# Nanobody substitutions against bacterial V-type ATP synthase subunit F

The target is bacterial V-type ATP synthase subunit F: MPKIAIIADKQTCLPFSGIGIDAVICQTSGETGRVLRKLSEEGYEVIFVSESLAANCLEVIEEISEQKTSLTITIVPDFSREFSRVAEQRLRNLIKKAVGMELPE

The starting nanobody, numbered sequentially and not by an antibody scheme, is: QVQLQESGGGLVQAGGSLRLSCTTSGFTFSLFPMSWFRQAPGEEREFVGEINVDGDSTRYADSVKGRFTISRDNAKNTFYLQMNSLKTEDTAVYYCARSLRPFGGPLGEERYDPWGQGTQVTVSS

Modelled complex:
């Protein structure tokens, strides 16, 4: 399985924290940028970032993408807490499309 | 599978020392702050202390500050609680927990996943 991380809010991260994806909770774009720089040195193939967290660190995302051609940073929609099972399935489907394989249950 | 396993608990006389270990697997240990909690019978689980991802910053509950020290060994995927000058009030089940938030911050048990099974520490007078 490729080395995968997701940077998102708590509700989004929790379903993925135990299944072989490194789920990292951030609350602001500033924190997100700092996490991205740390992860860029750790051999990840794909990092997913929620849209609201990515919005004010796009320059960091662009910089890393130019420097690390083996790393893909993918921005995913923010998901509603009220529909967390549906949101989880949608996110699992996006990850499947991006990496070409099923996630463990 | 993400797993945390505490060890090192036991019976000790007041004024004594114990060292707890929490061995981890199934995740990139160096990305996450790690915390110790404890729970005495009939009480809520209380925060004991937390160590940041690099191991160069720790914080502690006031009740243990100066007596307890947290350290981590990222090469061994393990972190530790050194408990000195133990008091009967320190008697509790001690749990390790992984924080999903790399920069720490105010506690909510919801941001910790997973939790260890706990190890009993008993301090006799």
């Amino acid at each position: 399985m490729p080395k995968i991380a997701i940077i998102a809010d708590k509700q989004t991260c929790l379903p993925f924290s135990g299944i072989g994806i490194d789920a990292v909770i951030c609350q602001t774009s500033g924190e997100t940028g700092r996490v991205l720089r740390k992860l860029s040195e750790e051999g990840y193939e794909v990092i997913f970032v929620s849209e609201s967290l990515a919005a004010n660190c796009l320059e960091v995302i662009e910089e890393i993408s130019e420097q690390k051609t083996s790393l893909t940073i993918t921005i995913v929609p923010d998901f509603s807490r009220e529909f967390s099972r549906v949101a989880e399935q949608r996110l699992r489907n996006l990850i499947k499309k991006a990496v070409g394989m099923e996630l463990p249950e | 599978q993400v797993q945390l396993q505490e060890s090192g608990g036991g019976l000790v006389q007041a004024g004594g020392s114990l060292r707890l270990s929490c061995t981890t697997s199934g995740f990139t240990f160096s990305l996450f702050p790690m915390s110790w909690f404890r729970q005495a019978p009939g009480e809520e689980r209380e925060f004991v202390g937390e160590i940041n991802v690099d191991g160069d910053s720790t914080r502690y509950a006031d009740s243990v500050k100066g007596r307890f020290t947290i350290s981590r060994d990222n090469a061994k995927n393990t972190f530790y609680l050194q408990m000195n000058s133990l008091k009967t009030e320190d008697t509790a089940v001690y749990y390790c927990a992984r924080s999903l938030r790399p920069f720490g911050g105010p506690l909510g048990e919801e941001r910790y996943d997973p939790w260890g099974q706990g190890t009993q520490v008993t301090v006799s007078s």

All structures and outcomes here are computed, not measured, with effects on binding estimated from models of the complex.

## The CDR3 contacts

Trial 1 makes L100->R + R101->V in the binder's CDR3, and it ranks far worse than the start, which remains the working design. L100 rests against the target's S17 and I25 and forms a backbone-to-backbone hydrogen bond with I25, a strand residue. R101 hydrogen-bonds to target Q27 and forms a salt bridge with E31 on a target helix. The variant cannot be placed reliably, so its contacts are unknown. Putting a charge against isoleucine and removing the partner of E31 could both be costly, and the pair does not separate these effects.

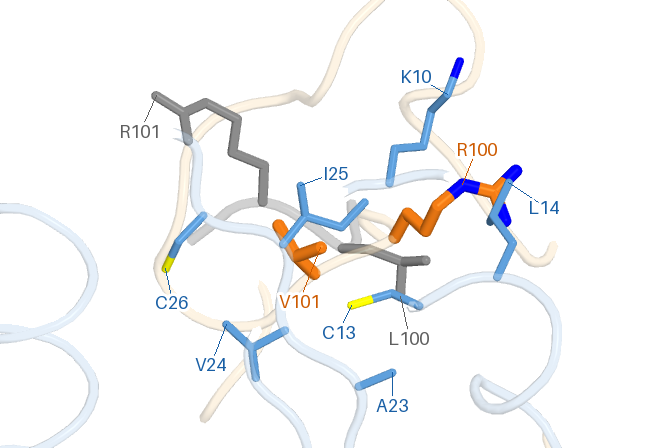
L100->R + R101->V is laid onto the earlier pose near target K10, L14, V24 and I25, with old side chains gray, new ones orange and target residues blue. Here and below, any dashes link polar atoms that lie close in one sampled model; the description keeps to bonds found in a majority of the models.

Trial 2, D113->G in CDR3, also ranks far worse. The aspartate hydrogen-bonds to S17, in a helix of the target, and the glycine variant has no dependable pose. Glycine removes that side-chain bond, but it also gives the backbone much more freedom, so a loosened loop is another possible explanation.

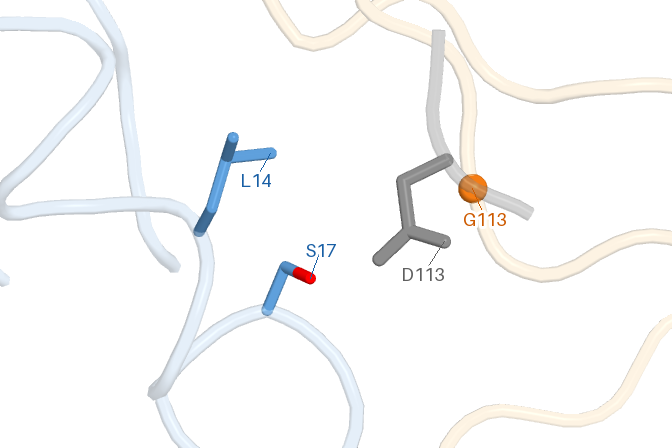
D113->G is shown with target L14 and S17.

Trial 3 combines F27->D in CDR1 with F103->Y in CDR3, and the pair ranks worse. In the working design, F27 only grazes the target's D22, while F103 lies against E31, R34 and V35 on a target helix. The new complex is too uncertain to read. An aspartate near D22 could be repelled, and the tyrosine hydroxyl could fit poorly against the helix, but neither substitution can be blamed alone.

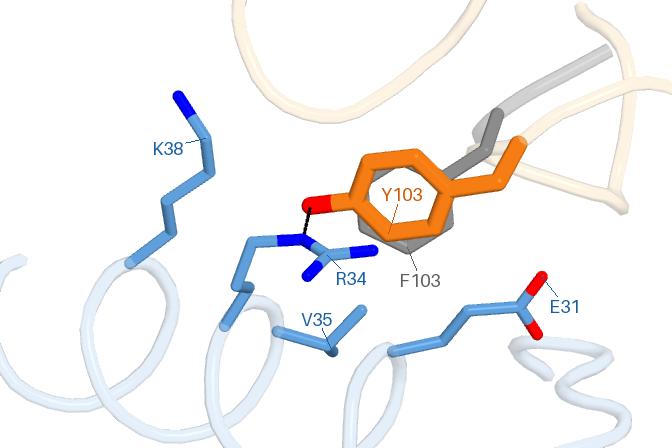
F103->Y is shown beside target E31, R34, V35 and K38.

With R101->F + E110->L, both in CDR3, trial 4 ranks far worse. Phenylalanine cannot reproduce the hydrogen bond and salt bridge that R101 makes with target Q27 and E31. E110 lies against target K10, and leucine takes away a negative charge beside that lysine. No trustworthy pose emerges. Both trials that replace R101 fare badly, which suggests the arginine matters, although each carries a second substitution.

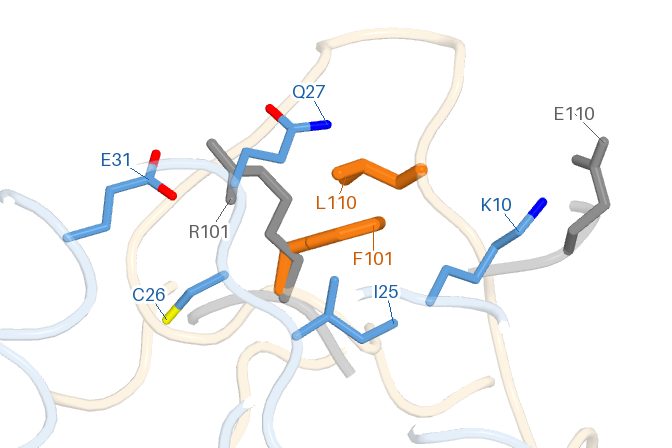
R101->F + E110->L is overlaid on the earlier pose with target K10, I25, C26, Q27 and E31.

## CDR1 and the target strand

Trial 5 introduces F27->Y + T28->N and ranks far worse than the working design. Whereas F27 scarcely reaches target D22, T28 hydrogen-bonds to it through both side chain and backbone. Asparagine is also polar, but it lacks threonine's branch near the backbone and holds its bonding groups farther out. That may spoil the fit, though the variant has no reliable pose and the change at position 27 may contribute.

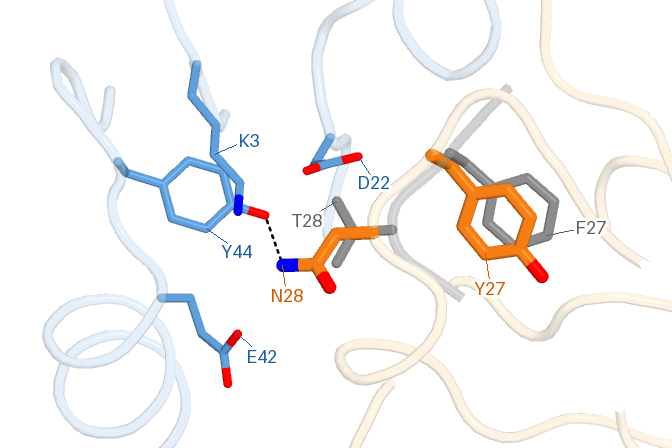
F27->Y + T28->N is shown with target K3, D22, E42 and Y44.

F27->N on its own, in trial 6, ranks far worse. The model cannot settle on a placement, and the marginal contact of F27 with target D22 does not explain so large a loss. One inference is that the ring supports the shape of CDR1 and so positions its neighbours. This fits the poorer ranking of every variant with a more polar residue here, and it warns against treating a residue with little target contact as free to change.

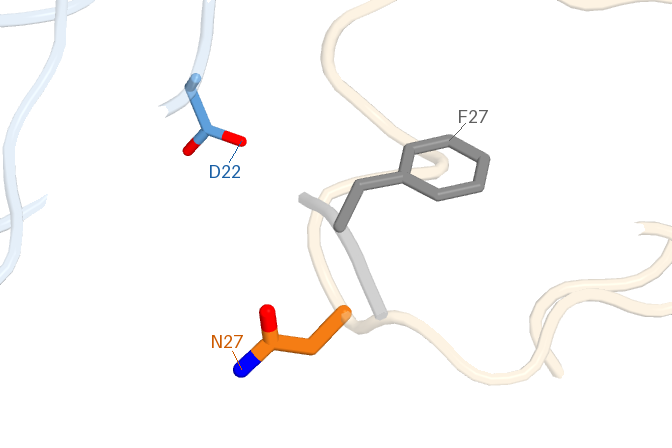
F27->N is superimposed on the earlier pose beside target D22.

Trial 7 adds a hydroxyl to a CDR1 ring with F32->Y, and the result ranks worse. F32 lies across D22, A23 and V24 of the target strand, while the tyrosine variant gives no clear arrangement to compare. The site probably suits a plain nonpolar ring, with too little room or no good hydrogen-bond partner for the hydroxyl.

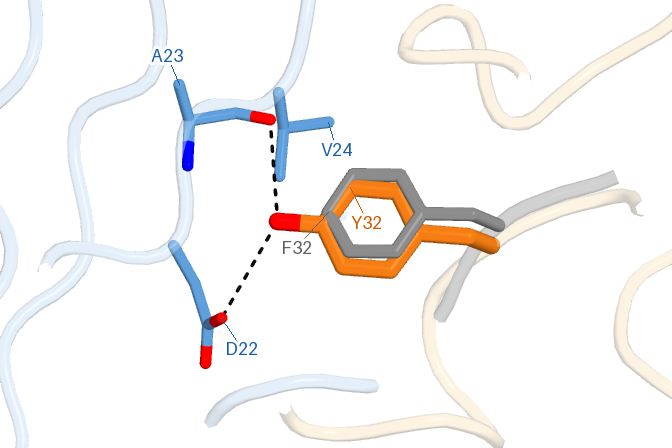
F32->Y is shown against target D22, A23 and V24.

## The K38 helix and the body of CDR3

Trial 8 places D54->W in CDR2 and ranks far worse. D54 forms a salt bridge with K38 on the target helix that also carries E31. Tryptophan removes the charge and adds a bulky ring, and the model no longer positions the binder with confidence. Either the lost pairing or the added bulk could be responsible.

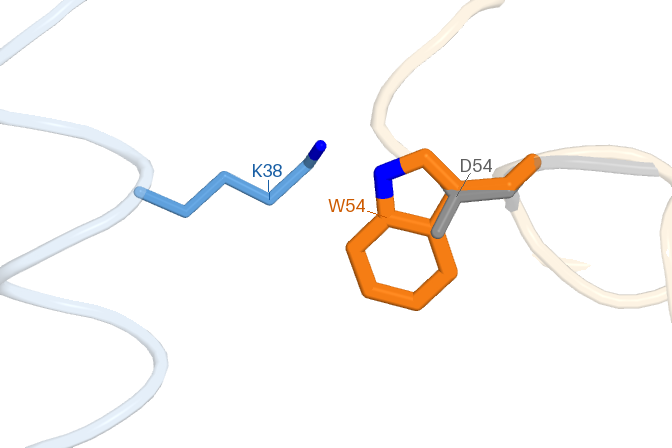
D54->W is laid onto the earlier pose next to target K38.

Trial 9, G105->P in CDR3, ranks far better and becomes the working design. Neither the glycine nor the proline makes a steady contact with the target, so direct contacts do not explain the gain. Glycine allows many backbone conformations, whereas proline's ring permits few. A plausible reading is that proline holds CDR3 in a shape that presents the nearby contact residues to the target.

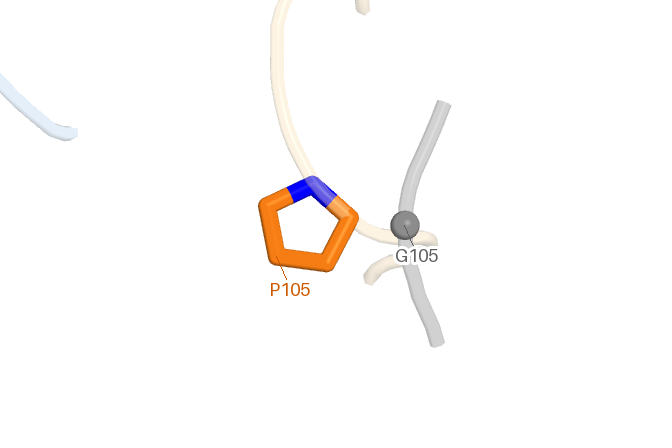
G105->P is shown with no target residue close enough to draw.

In trial 10, L31->I in CDR1 + V53->D in CDR2 ranks better, and both substitutions are carried forward. Before the change, L31 touches target D22, K38, L39 and Y44. I31 keeps D22 and L39 and reaches target E42 in place of the others. V53 rests against target K38, which D53 only brushes in this model. Farther away, binder R101 gains a hydrogen bond to the backbone of target I25, while binder P102 eases off target V24 and binder F103 leaves target R34 and V35. An extra negative charge near K38 may help, as may the different branching of isoleucine, but the gain belongs to the pair.

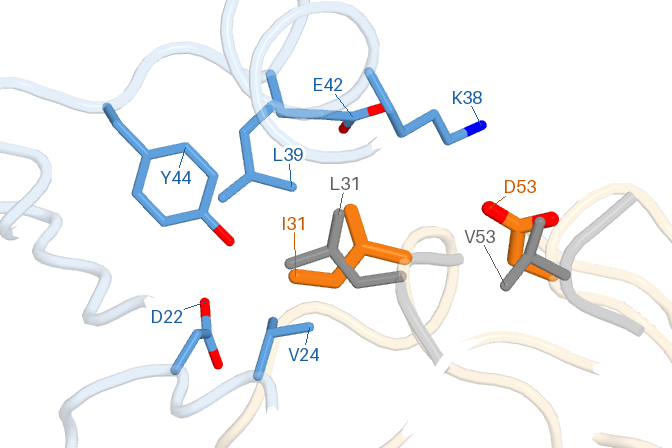
L31->I + V53->D is shown among target D22, V24, K38, L39, E42 and Y44.

Trial 11 lengthens a CDR2 side chain with D54->E and ranks about the same, so D54 stays. Glutamate keeps the salt bridge to target K38. Set beside the tryptophan result, this suggests that negative charge matters more here than exact reach, perhaps because the flexible lysine can meet either acid.

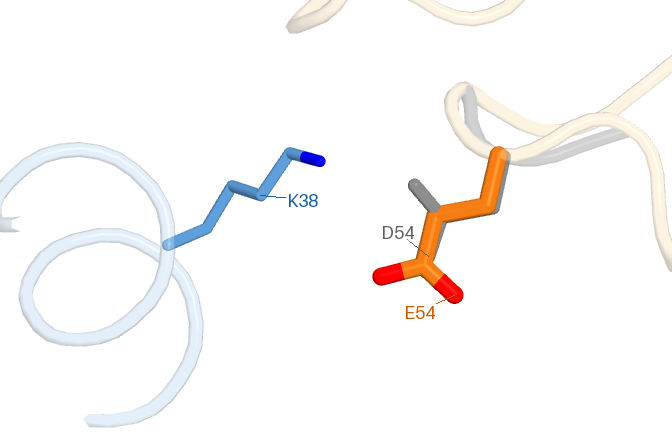
D54->E is shown with target K38.

## Packing along the target strand

L100->D in CDR3 makes trial 12 rank far worse. The leucine covers target S17 and I25 while its backbone pairs with that of I25, and no credible pose is found for the aspartate. This time position 100 is tested alone. Aspartate has a similar branched outline, but burying its charge against isoleucine would be expensive. The arginine variant in trial 1 is consistent with the same need for a nonpolar side chain.

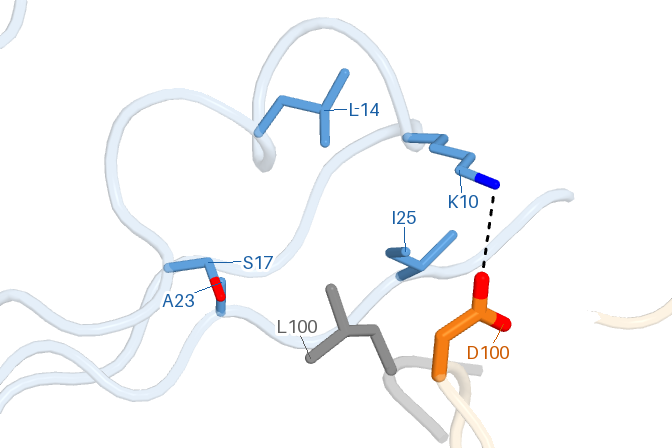
L100->D is shown with target K10, L14, S17, A23 and I25.

Trial 13 joins F32->Y in CDR1 with L100->V in CDR3, and it too ranks far worse. Here the complex can be read, and the binder has shifted. Y32 only skims target A23 and V24, and V100 hardly reaches target I25, with the backbone hydrogen bond gone. Binder T28 moves from packing against target K3 to L39 and E42, and binder I31 picks up target V24. The framework residue V2 loses target G18, and binder S30 loses its hydrogen bond to target E42. Two conservative substitutions thus loosen the modelled hold on the strand. Valine may be too short, although F32->Y already ranks worse alone.

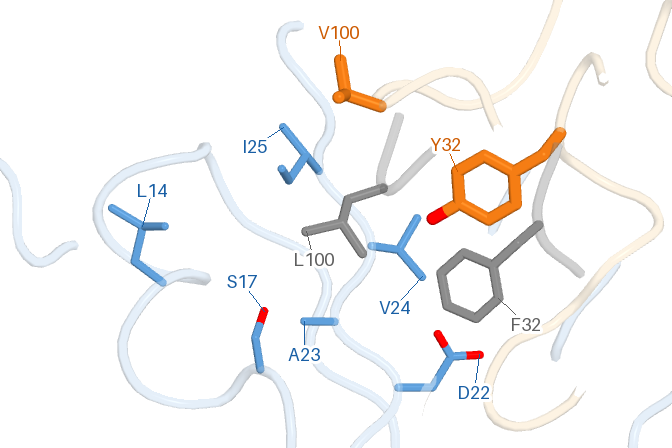
F32->Y + L100->V is shown with target L14, S17 and D22 through I25.

Trial 14 makes P102->I in CDR3 and ranks about level with the working design, which keeps its proline. P102 lightly touches target V24, I25, C26 and V35, whereas isoleucine sits firmly against V24, V35 and K38. Binder D53 and F103 gain packing against target K38 and R34, respectively. Meanwhile, binder R101 trades its hydrogen bond to the target's I25 backbone for one to Q27, and binder S30 loses its bond to target E42. The gains and losses may cancel, a reminder that closer packing at one position need not improve the whole.

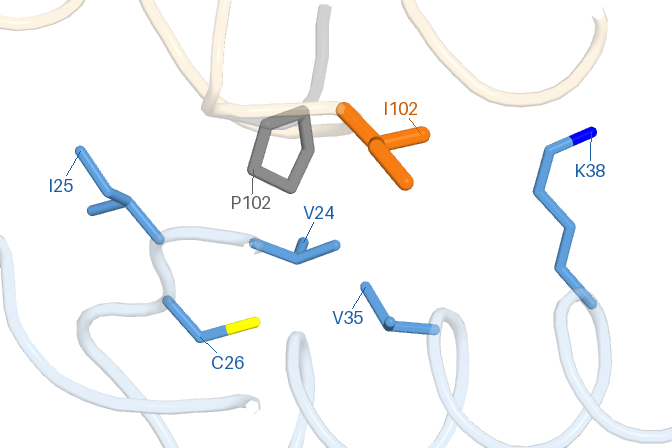
P102->I is shown beside target V24, I25, C26, V35 and K38.

Trial 15, F32->I in CDR1, ranks far worse. The ring that spans target D22, A23 and V24 is gone, and the binder's placement becomes uncertain. Isoleucine is nonpolar too, so hydrophobicity alone seems insufficient. Together with the tyrosine variants, this points to a preference for the flat, unsubstituted ring of phenylalanine.

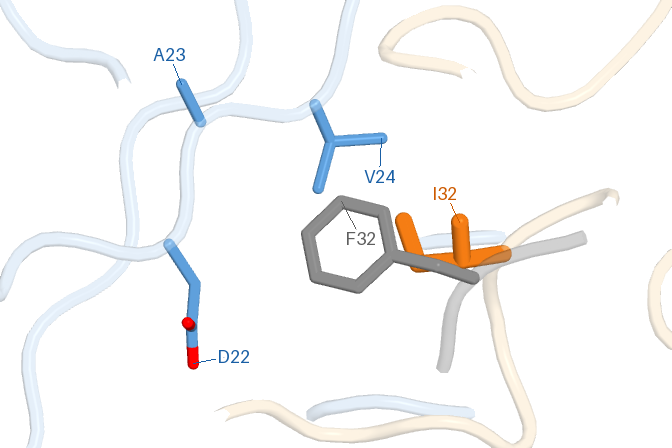
F32->I is shown with target D22, A23 and V24.

## CDR3 and the K10 helix

Trial 16 pairs D53->G in CDR2 with D113->R in CDR3; the ranking is essentially unchanged, and neither is kept. G53 gives up the faint contact of D53 with target K38. R113 lies against target L14 in place of the aspartate's hydrogen bond to target S17. That bond therefore looks dispensable, at least in this design. The loss with glycine in trial 2 may instead reflect flexibility or the absence of any side chain, though the working design has changed since then and the two substitutions here could offset each other.

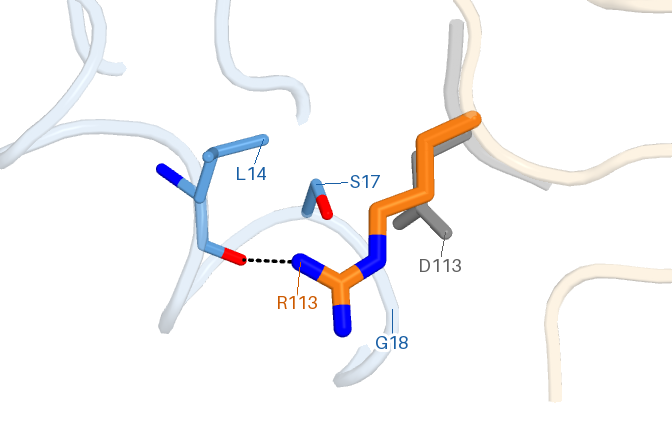
D113->R is shown near target L14, S17 and G18.

Trial 17 makes R111->Y in CDR3, which ranks better and joins the working design. The arginine has no lasting target contact, whereas tyrosine settles against target K10 and I25, and the neighbouring binder residue E110 regains its contact with K10. An aromatic ring can cover both isoleucine and the hydrocarbon stem of lysine, which probably extends the packed surface beside binder L100. Removing a positive charge near K10 may also help.

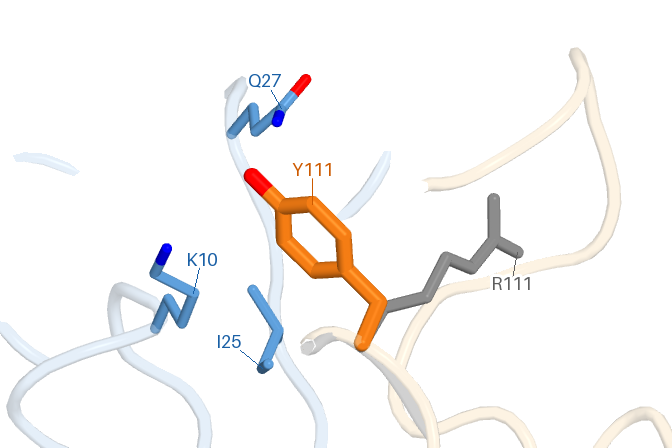
R111->Y is shown with target K10, I25 and Q27.

## The whole interface

The best design overall carries L31->I + V53->D + G105->P + R111->Y. It ranks far better than the start, and its interface is predicted with confidence. In this model, both D53 and D54 of the binder form salt bridges with target K38.

Its sequence is: QVQLQESGGGLVQAGGSLRLSCTTSGFTFSIFPMSWFRQAPGEEREFVGEINDDGDSTRYADSVKGRFTISRDNAKNTFYLQMNSLKTEDTAVYYCARSLRPFGPPLGEEYYDPWGQGTQVTVSS

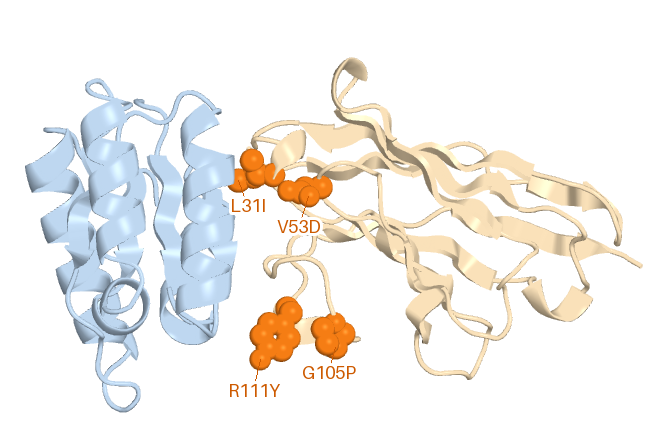
The whole final complex is shown with the target pale blue, the binder pale orange and the side chains that differ from the start as orange spheres.

The predictions favor a binder that covers the target strand from D22 to I25 with well-fitted nonpolar surfaces. That means phenylalanine at binder position 32, leucine at 100 with its backbone paired to target I25, and tyrosine at 111 reaching across to target K10. Around this core, they favor an acid of either length at 54 for target K38. They also support keeping threonine at 28 for target D22 and arginine at 101 for target E31, along with isoleucine at 31 and aspartate at 53, although the evidence for these comes from paired substitutions.

Proline at binder position 105 and phenylalanine at 27 are favored despite little or no target contact, probably because they shape the loops. Positions 102 and 113 show some tolerance, for isoleucine and arginine respectively. The changes to avoid, by these predictions, are a charge at 100, a hydroxyl or loss of the ring at 32, a polar replacement at 27, a bulky neutral residue at 54 and glycine at 113.